# Substitutions in a minibinder against an ArsR-type protein

A surface that mixes positive charges with aromatic and aliphatic side chains poses a double problem. A binder must cover the nonpolar patches while giving polar groups something in exchange for the water they lose. Here that surface belonged to a bacterial HTH arsR-type domain-containing protein, and its partner was a 71-residue minibinder.

Target sequence: MGNVCQVAIVHKEKVASVKNNLKDKDLSTLLILGKCFSDSSRIKIFYTLETYKEMCVCDLAAILNASIATTSHHLRFLKKNEIAKSRQDGKVVYYSLANEEILSAVQDFLKLSENISMKI

Starting binder sequence: PTDLGLSDAQYSDLFEGFYAYVDQQDADDDDPMDEVNEKLARGQAAEVAPYYGEENFELLVQWFLEVLRSA

Computed backbone of the complex, before any changes:
């Protein structure tokens, strides 16, 4: 051995435990969920649905200053991934957050920026 | 706007059916919107043309595209 070397220390038991736990994680689902939250239009949708609980697609399009197609596409992406749900009443399609667990997660996500101290 | 020569009731049925059709379609984060809009309009036109006239297919496509582009 002879000398004191500045090498990275690998904590074998902790590393092995983490590696073992990670191999069973469903990363693809988490990455898709990340995509749902990482768009400015979808964040505006989240603020709106957190406040008003249910909104028609036409009103959401007006709020986003976007076409019906673009707005519906965001909403259908959220619905596909179980973040949102829809119902139709005549010519009007209404969207809401999928359930109480999703509502709670959206509320917590939106509050993160309020809790982070940043200068812009 | 494209004129299909329909009654108010027929236009209402077209709107209702199209919104239901669109709402049932798949969507991915990185979809190219021009291609998505064309596919939606042509897909619905194919389903309804037997009831509104097969000769009106391209007019139906244009009408649905106009709906998709409105805000």

All structures and binding effects below are computational predictions that only experiments could confirm. Each round made one substitution in the current lead, which was initially the starting binder.

## Round 1: E16→I

With E16→I, the binder underperformed the current lead by a wide margin in silico. In helix 1, E16 had made a backbone hydrogen bond with target Q88 and touched target G90. The variant had no reliable pose and was dropped. Isoleucine branches at its β-carbon, which may have suited this helical position poorly.

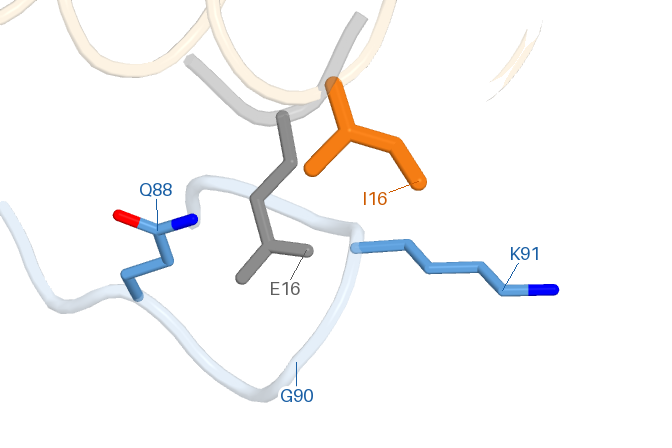
E16→I near target Q88, G90 and K91, with the old side chain gray, the new one orange and target residues blue. The close-ups each come from a single predicted structure, whose polar contacts are dashed; only those that persist from model to model count as bonds in the text.

## Round 2: L68→Y

L68→Y underperformed badly and was discarded. L68, in helix 3, had rested against target A69, their backbones joined by a hydrogen bond. The variant could not be placed with confidence, perhaps because such close pairing left little room for a ring.

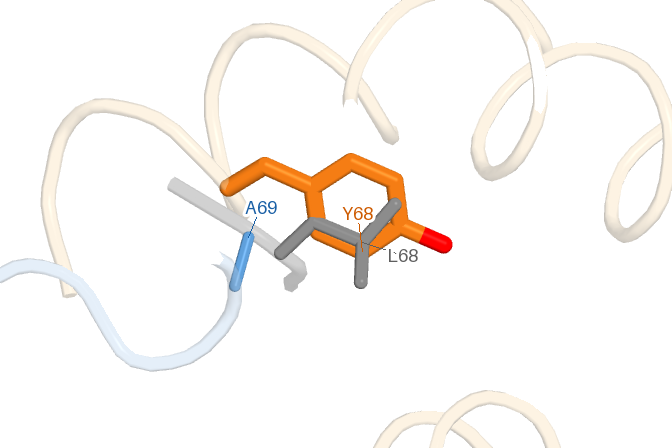
L68→Y beside target A69.

## Round 3: A27→S

The loop substitution A27→S underperformed, so alanine stayed. Its methyl group had nestled among target H73, R76 and F77, whereas serine only hydrogen-bonded to R76. Several helix 1 contacts also shifted. One polar bond apparently did not repay the lost packing.

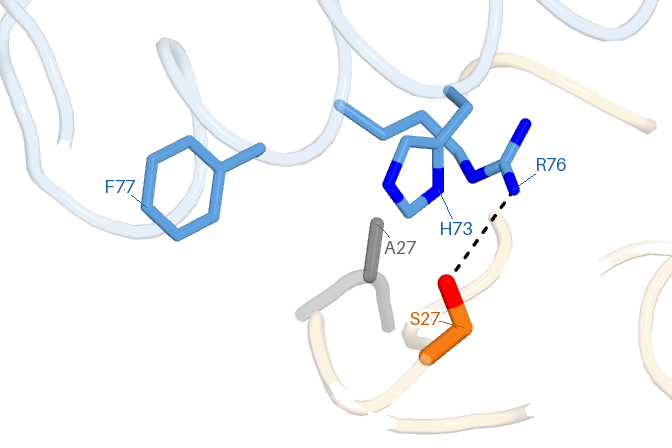
A27→S among target H73, R76 and F77.

## Round 4: S70→Y

S70→Y underperformed in silico and was set aside. Both residues at this loop position paired with target I68 through backbone atoms, so the ring added no contact. Elsewhere, binder D23 lost its packing against target Y95, but the contacts offered no clear explanation.

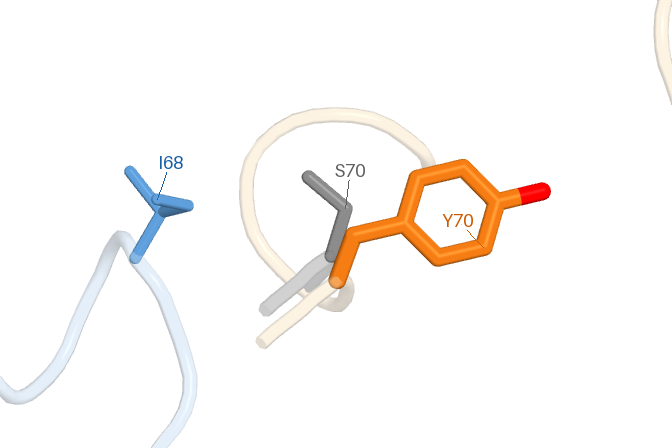
S70→Y beside target I68.

## Round 5: D26→Y

The D26→Y variant greatly underperformed the current lead. Loop residue D26 had formed a backbone hydrogen bond with target R76 and lain against target K80 in a salt bridge. Tyrosine gave no dependable model of the complex, plausibly because it removed the charge and added bulk. Aspartate was retained.

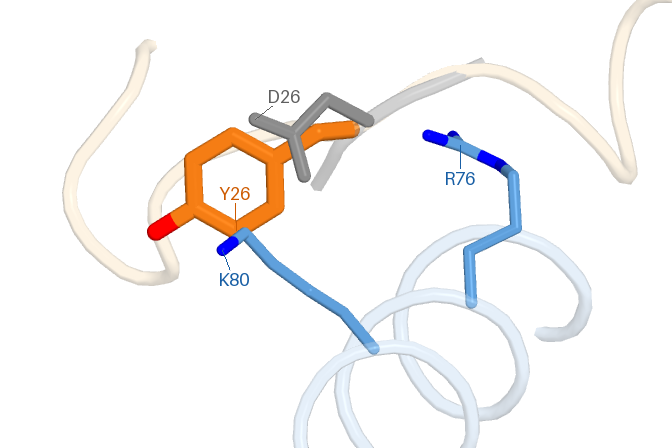
D26→Y near target R76 and K80.

## Round 6: D29→N

D29→N underperformed severely and was rejected. In the same loop, D29 had formed a salt bridge with target R42 and leaned on target F77. Asparagine is nearly the same size but neutral, so the lack of a trustworthy pose suggested that the charge mattered.

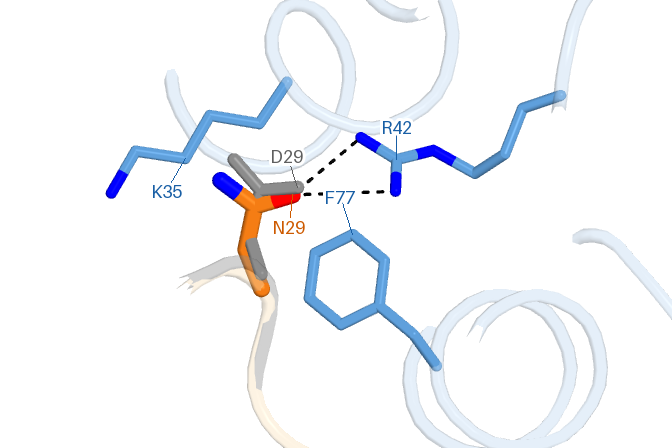
D29→N near target K35, R42 and F77.

## Round 7: D29→Y

At the same position, D29→Y also underperformed by a large margin. No convincing binding mode emerged, and D29 stayed. Like asparagine, tyrosine could not supply the salt bridge to target R42, which may explain both results.

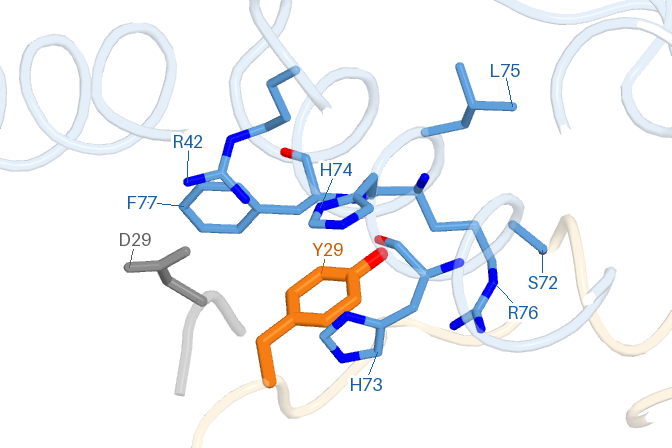
D29→Y laid onto the earlier design's pose, near target residues including R42, H73, R76 and F77.

## Round 8: S12→L

With S12→L in helix 1, the design underperformed and was not kept. Serine had only grazed target K91, yet the leucine variant had no well-defined pose. So faint a contact did not explain the result.

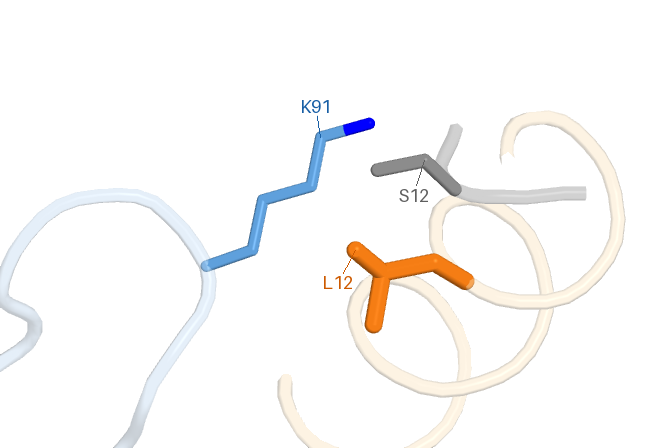
S12→L near target K91.

## Round 9: V22→L

V22→L far outperformed the starting binder in silico and became the current lead. Leucine kept this helix 1 position's backbone hydrogen bond with target R76 but lost valine's packing against it. Binder Y19 gained contacts with target V57 and C58, and binder D23 with target V93, while binder E16 let go of target Q88 and G90. Leucine is longer than valine and favors helices more, so it may have seated the whole helix better.

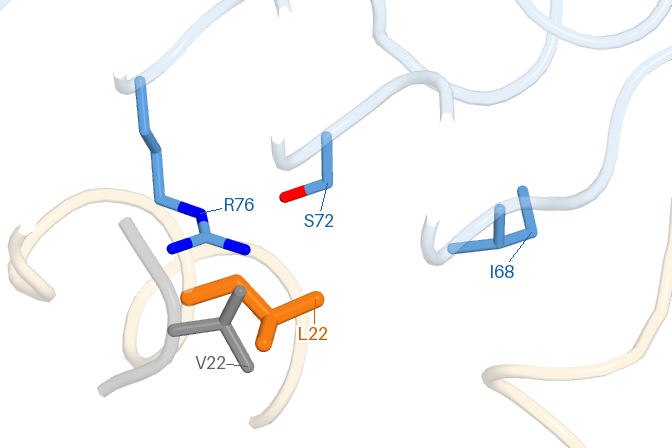
V22→L near target I68, S72 and R76.

## Round 10: Y19→L

Added to the L22 design, Y19→L outperformed it and was carried forward. Tyrosine had reached from helix 1 to target V57 and C58. Leucine held on to V57, while binder F15 took up the contact with C58. The smaller side chain may have let the two binder residues share this nonpolar patch more comfortably.

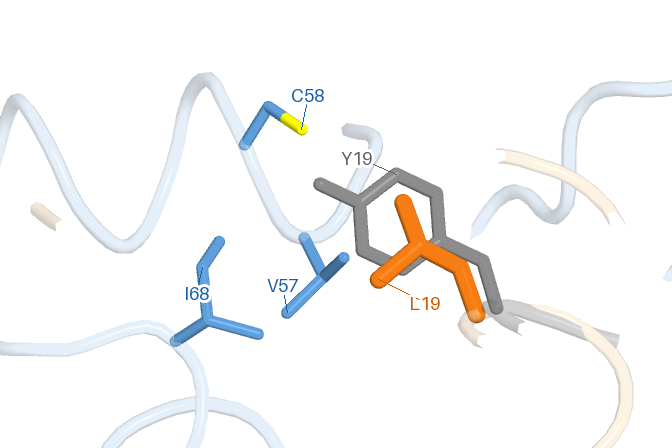
Y19→L near target V57, C58 and I68.

## Round 11: D23→A

D23→A roughly matched the current lead, which stayed in place. From helix 1, D23 had formed a salt bridge with target K79, hydrogen-bonded to target S86 and Y95, and packed against target V93 and Y95. Alanine preserved only a backbone hydrogen bond with K79, and binder D26 lost its salt bridge to target K80. Those interactions may have barely repaid the cost of stripping water from a carboxylate, or alanine's preference for helices may have offset their loss.

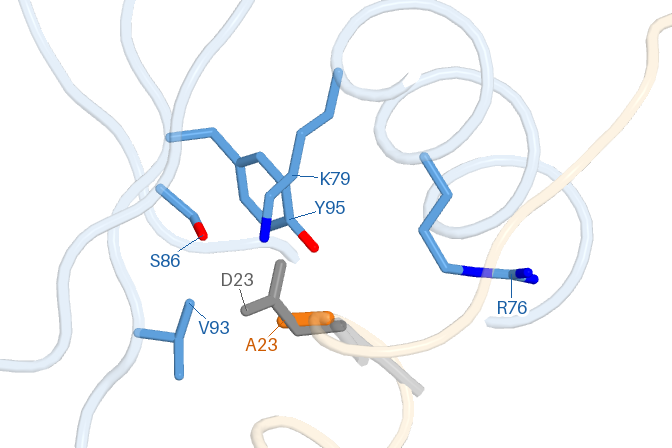
D23→A among target R76, K79, S86, V93 and Y95.

## Round 12: L22→W

The L22→W variant underperformed heavily, so leucine remained. L22 had made a backbone hydrogen bond with target R76, but tryptophan yielded no credible pose. Together with valine's result, this suggested a size optimum, with leucine fitting and the indole ring too large.

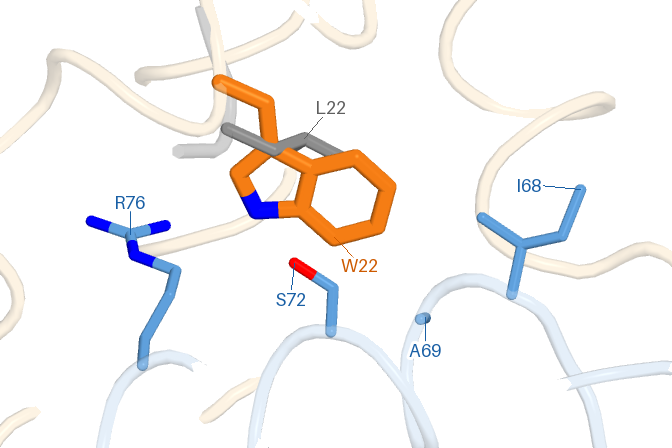
L22→W near target I68, A69, S72 and R76.

## Round 13: D29→Y

D29→Y, now alongside L19 and L22, underperformed the current lead and was again dropped. This time the deficit was smaller and a pose emerged, with tyrosine lying against target K35, R42 and F77. The salt bridge to R42 was gone, and broader packing seemed unable to replace it.

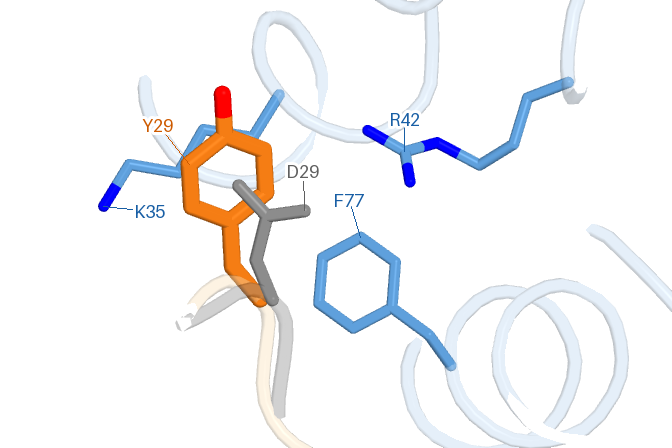
D29→Y beside target K35, R42 and F77.

## Round 14: D31→H

In silico, D31→H underperformed, leaving the current lead unchanged. Loop residue D31 had touched and hydrogen-bonded to target H73, whereas histidine found no lasting partner. Binder D29 picked up a hydrogen bond to H73, but binder A27 lost its contact there, and binder D26 lost its packing and salt bridge with target K80. D31 may therefore have helped position the whole loop.

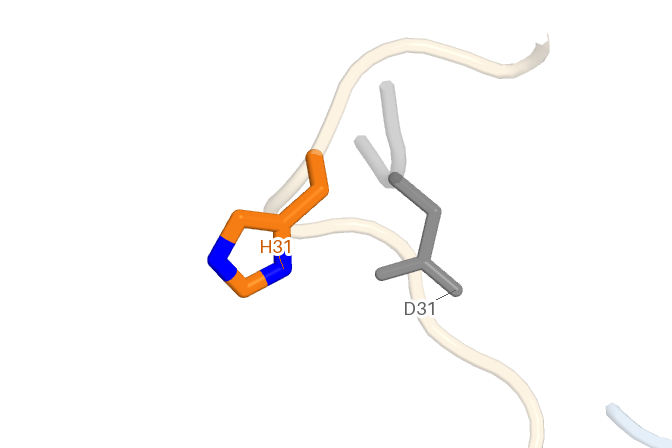
D31→H with the old binder laid onto the new pose and no target residue close enough to draw.

## Round 15: E16→Y

E16→Y outperformed the current lead and replaced it. In this background, glutamate had rested against target K91 alone. Tyrosine covered both K91 and target V92, and binder S12 gained a hydrogen bond to K91. A flat ring can lie along a lysine's hydrocarbon stem, which may be why it helped where β-branched isoleucine had not, although the two were tested in different backgrounds.

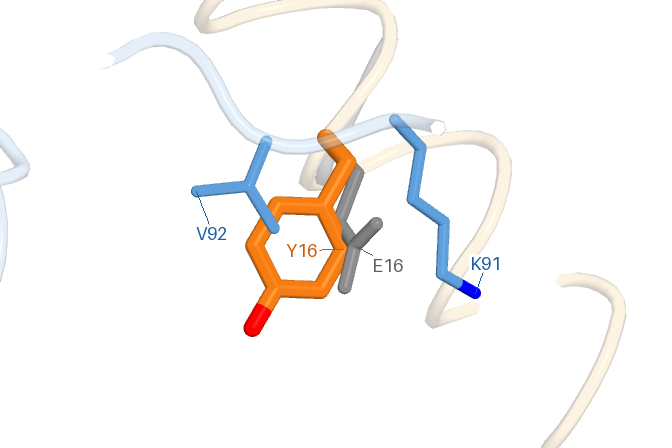
E16→Y beside target K91 and V92.

## Round 16: D31→E

The D31→E variant underperformed and was not adopted. Glutamate kept the charge but lost aspartate's hydrogen bond and packing with target H73, making no stable contact of its own. Binder A27 traded target H73 for target K80, and binder D26 again parted from K80. As with histidine, the loop seemed to depend on aspartate's particular geometry.

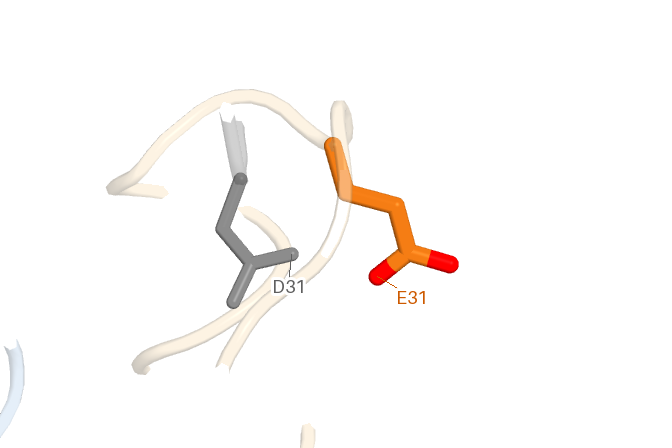
D31→E with the old binder laid onto the new pose and no target residue near enough to show.

## The design with E16→Y, Y19→L and V22→L

The best design of the series carried these three helix 1 substitutions and far outperformed the start in silico, with a confidently predicted interface.

Final binder sequence: PTDLGLSDAQYSDLFYGFLAYLDQQDADDDDPMDEVNEKLARGQAAEVAPYYGEENFELLVQWFLEVLRSA

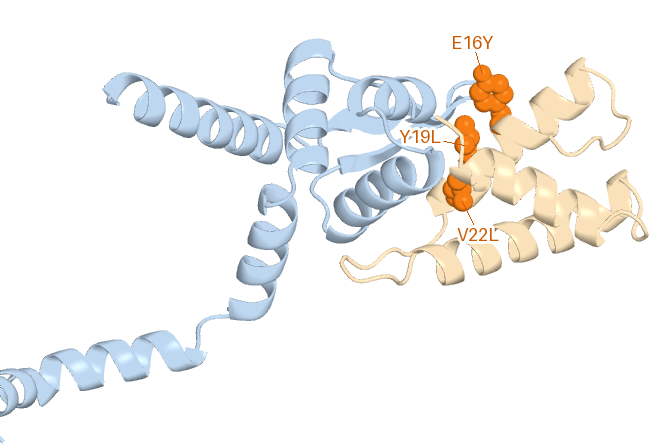
The whole final complex, with the target pale blue, the binder pale orange and the side chains from E16→Y, Y19→L and V22→L as orange spheres.

## What this target wants from a binder

Along helix 1, the predictions favored well-fitted, largely nonpolar side chains: tyrosine at 16 against target K91 and V92, leucine at 19 against target V57, and leucine at 22 beside target R76. They disfavored leucine at 12, isoleucine at 16 and tryptophan at 22. Position 23 tolerated alanine despite aspartate's extensive contacts.

In the following loop, they favored aspartate at 26 for target K80, at 29 for target R42 and at 31 for target H73, with alanine rather than serine at 27. Every tested replacement of these aspartates weakened predicted binding, even glutamate at 31.

Near the binder's C terminus, L68 and S70 paired with the backbone of target I68 and A69, and tyrosine was disfavored at both positions. Overall, the predictions favored keeping this backbone pairing and the acidic loop intact while tuning side-chain shape along the first helix.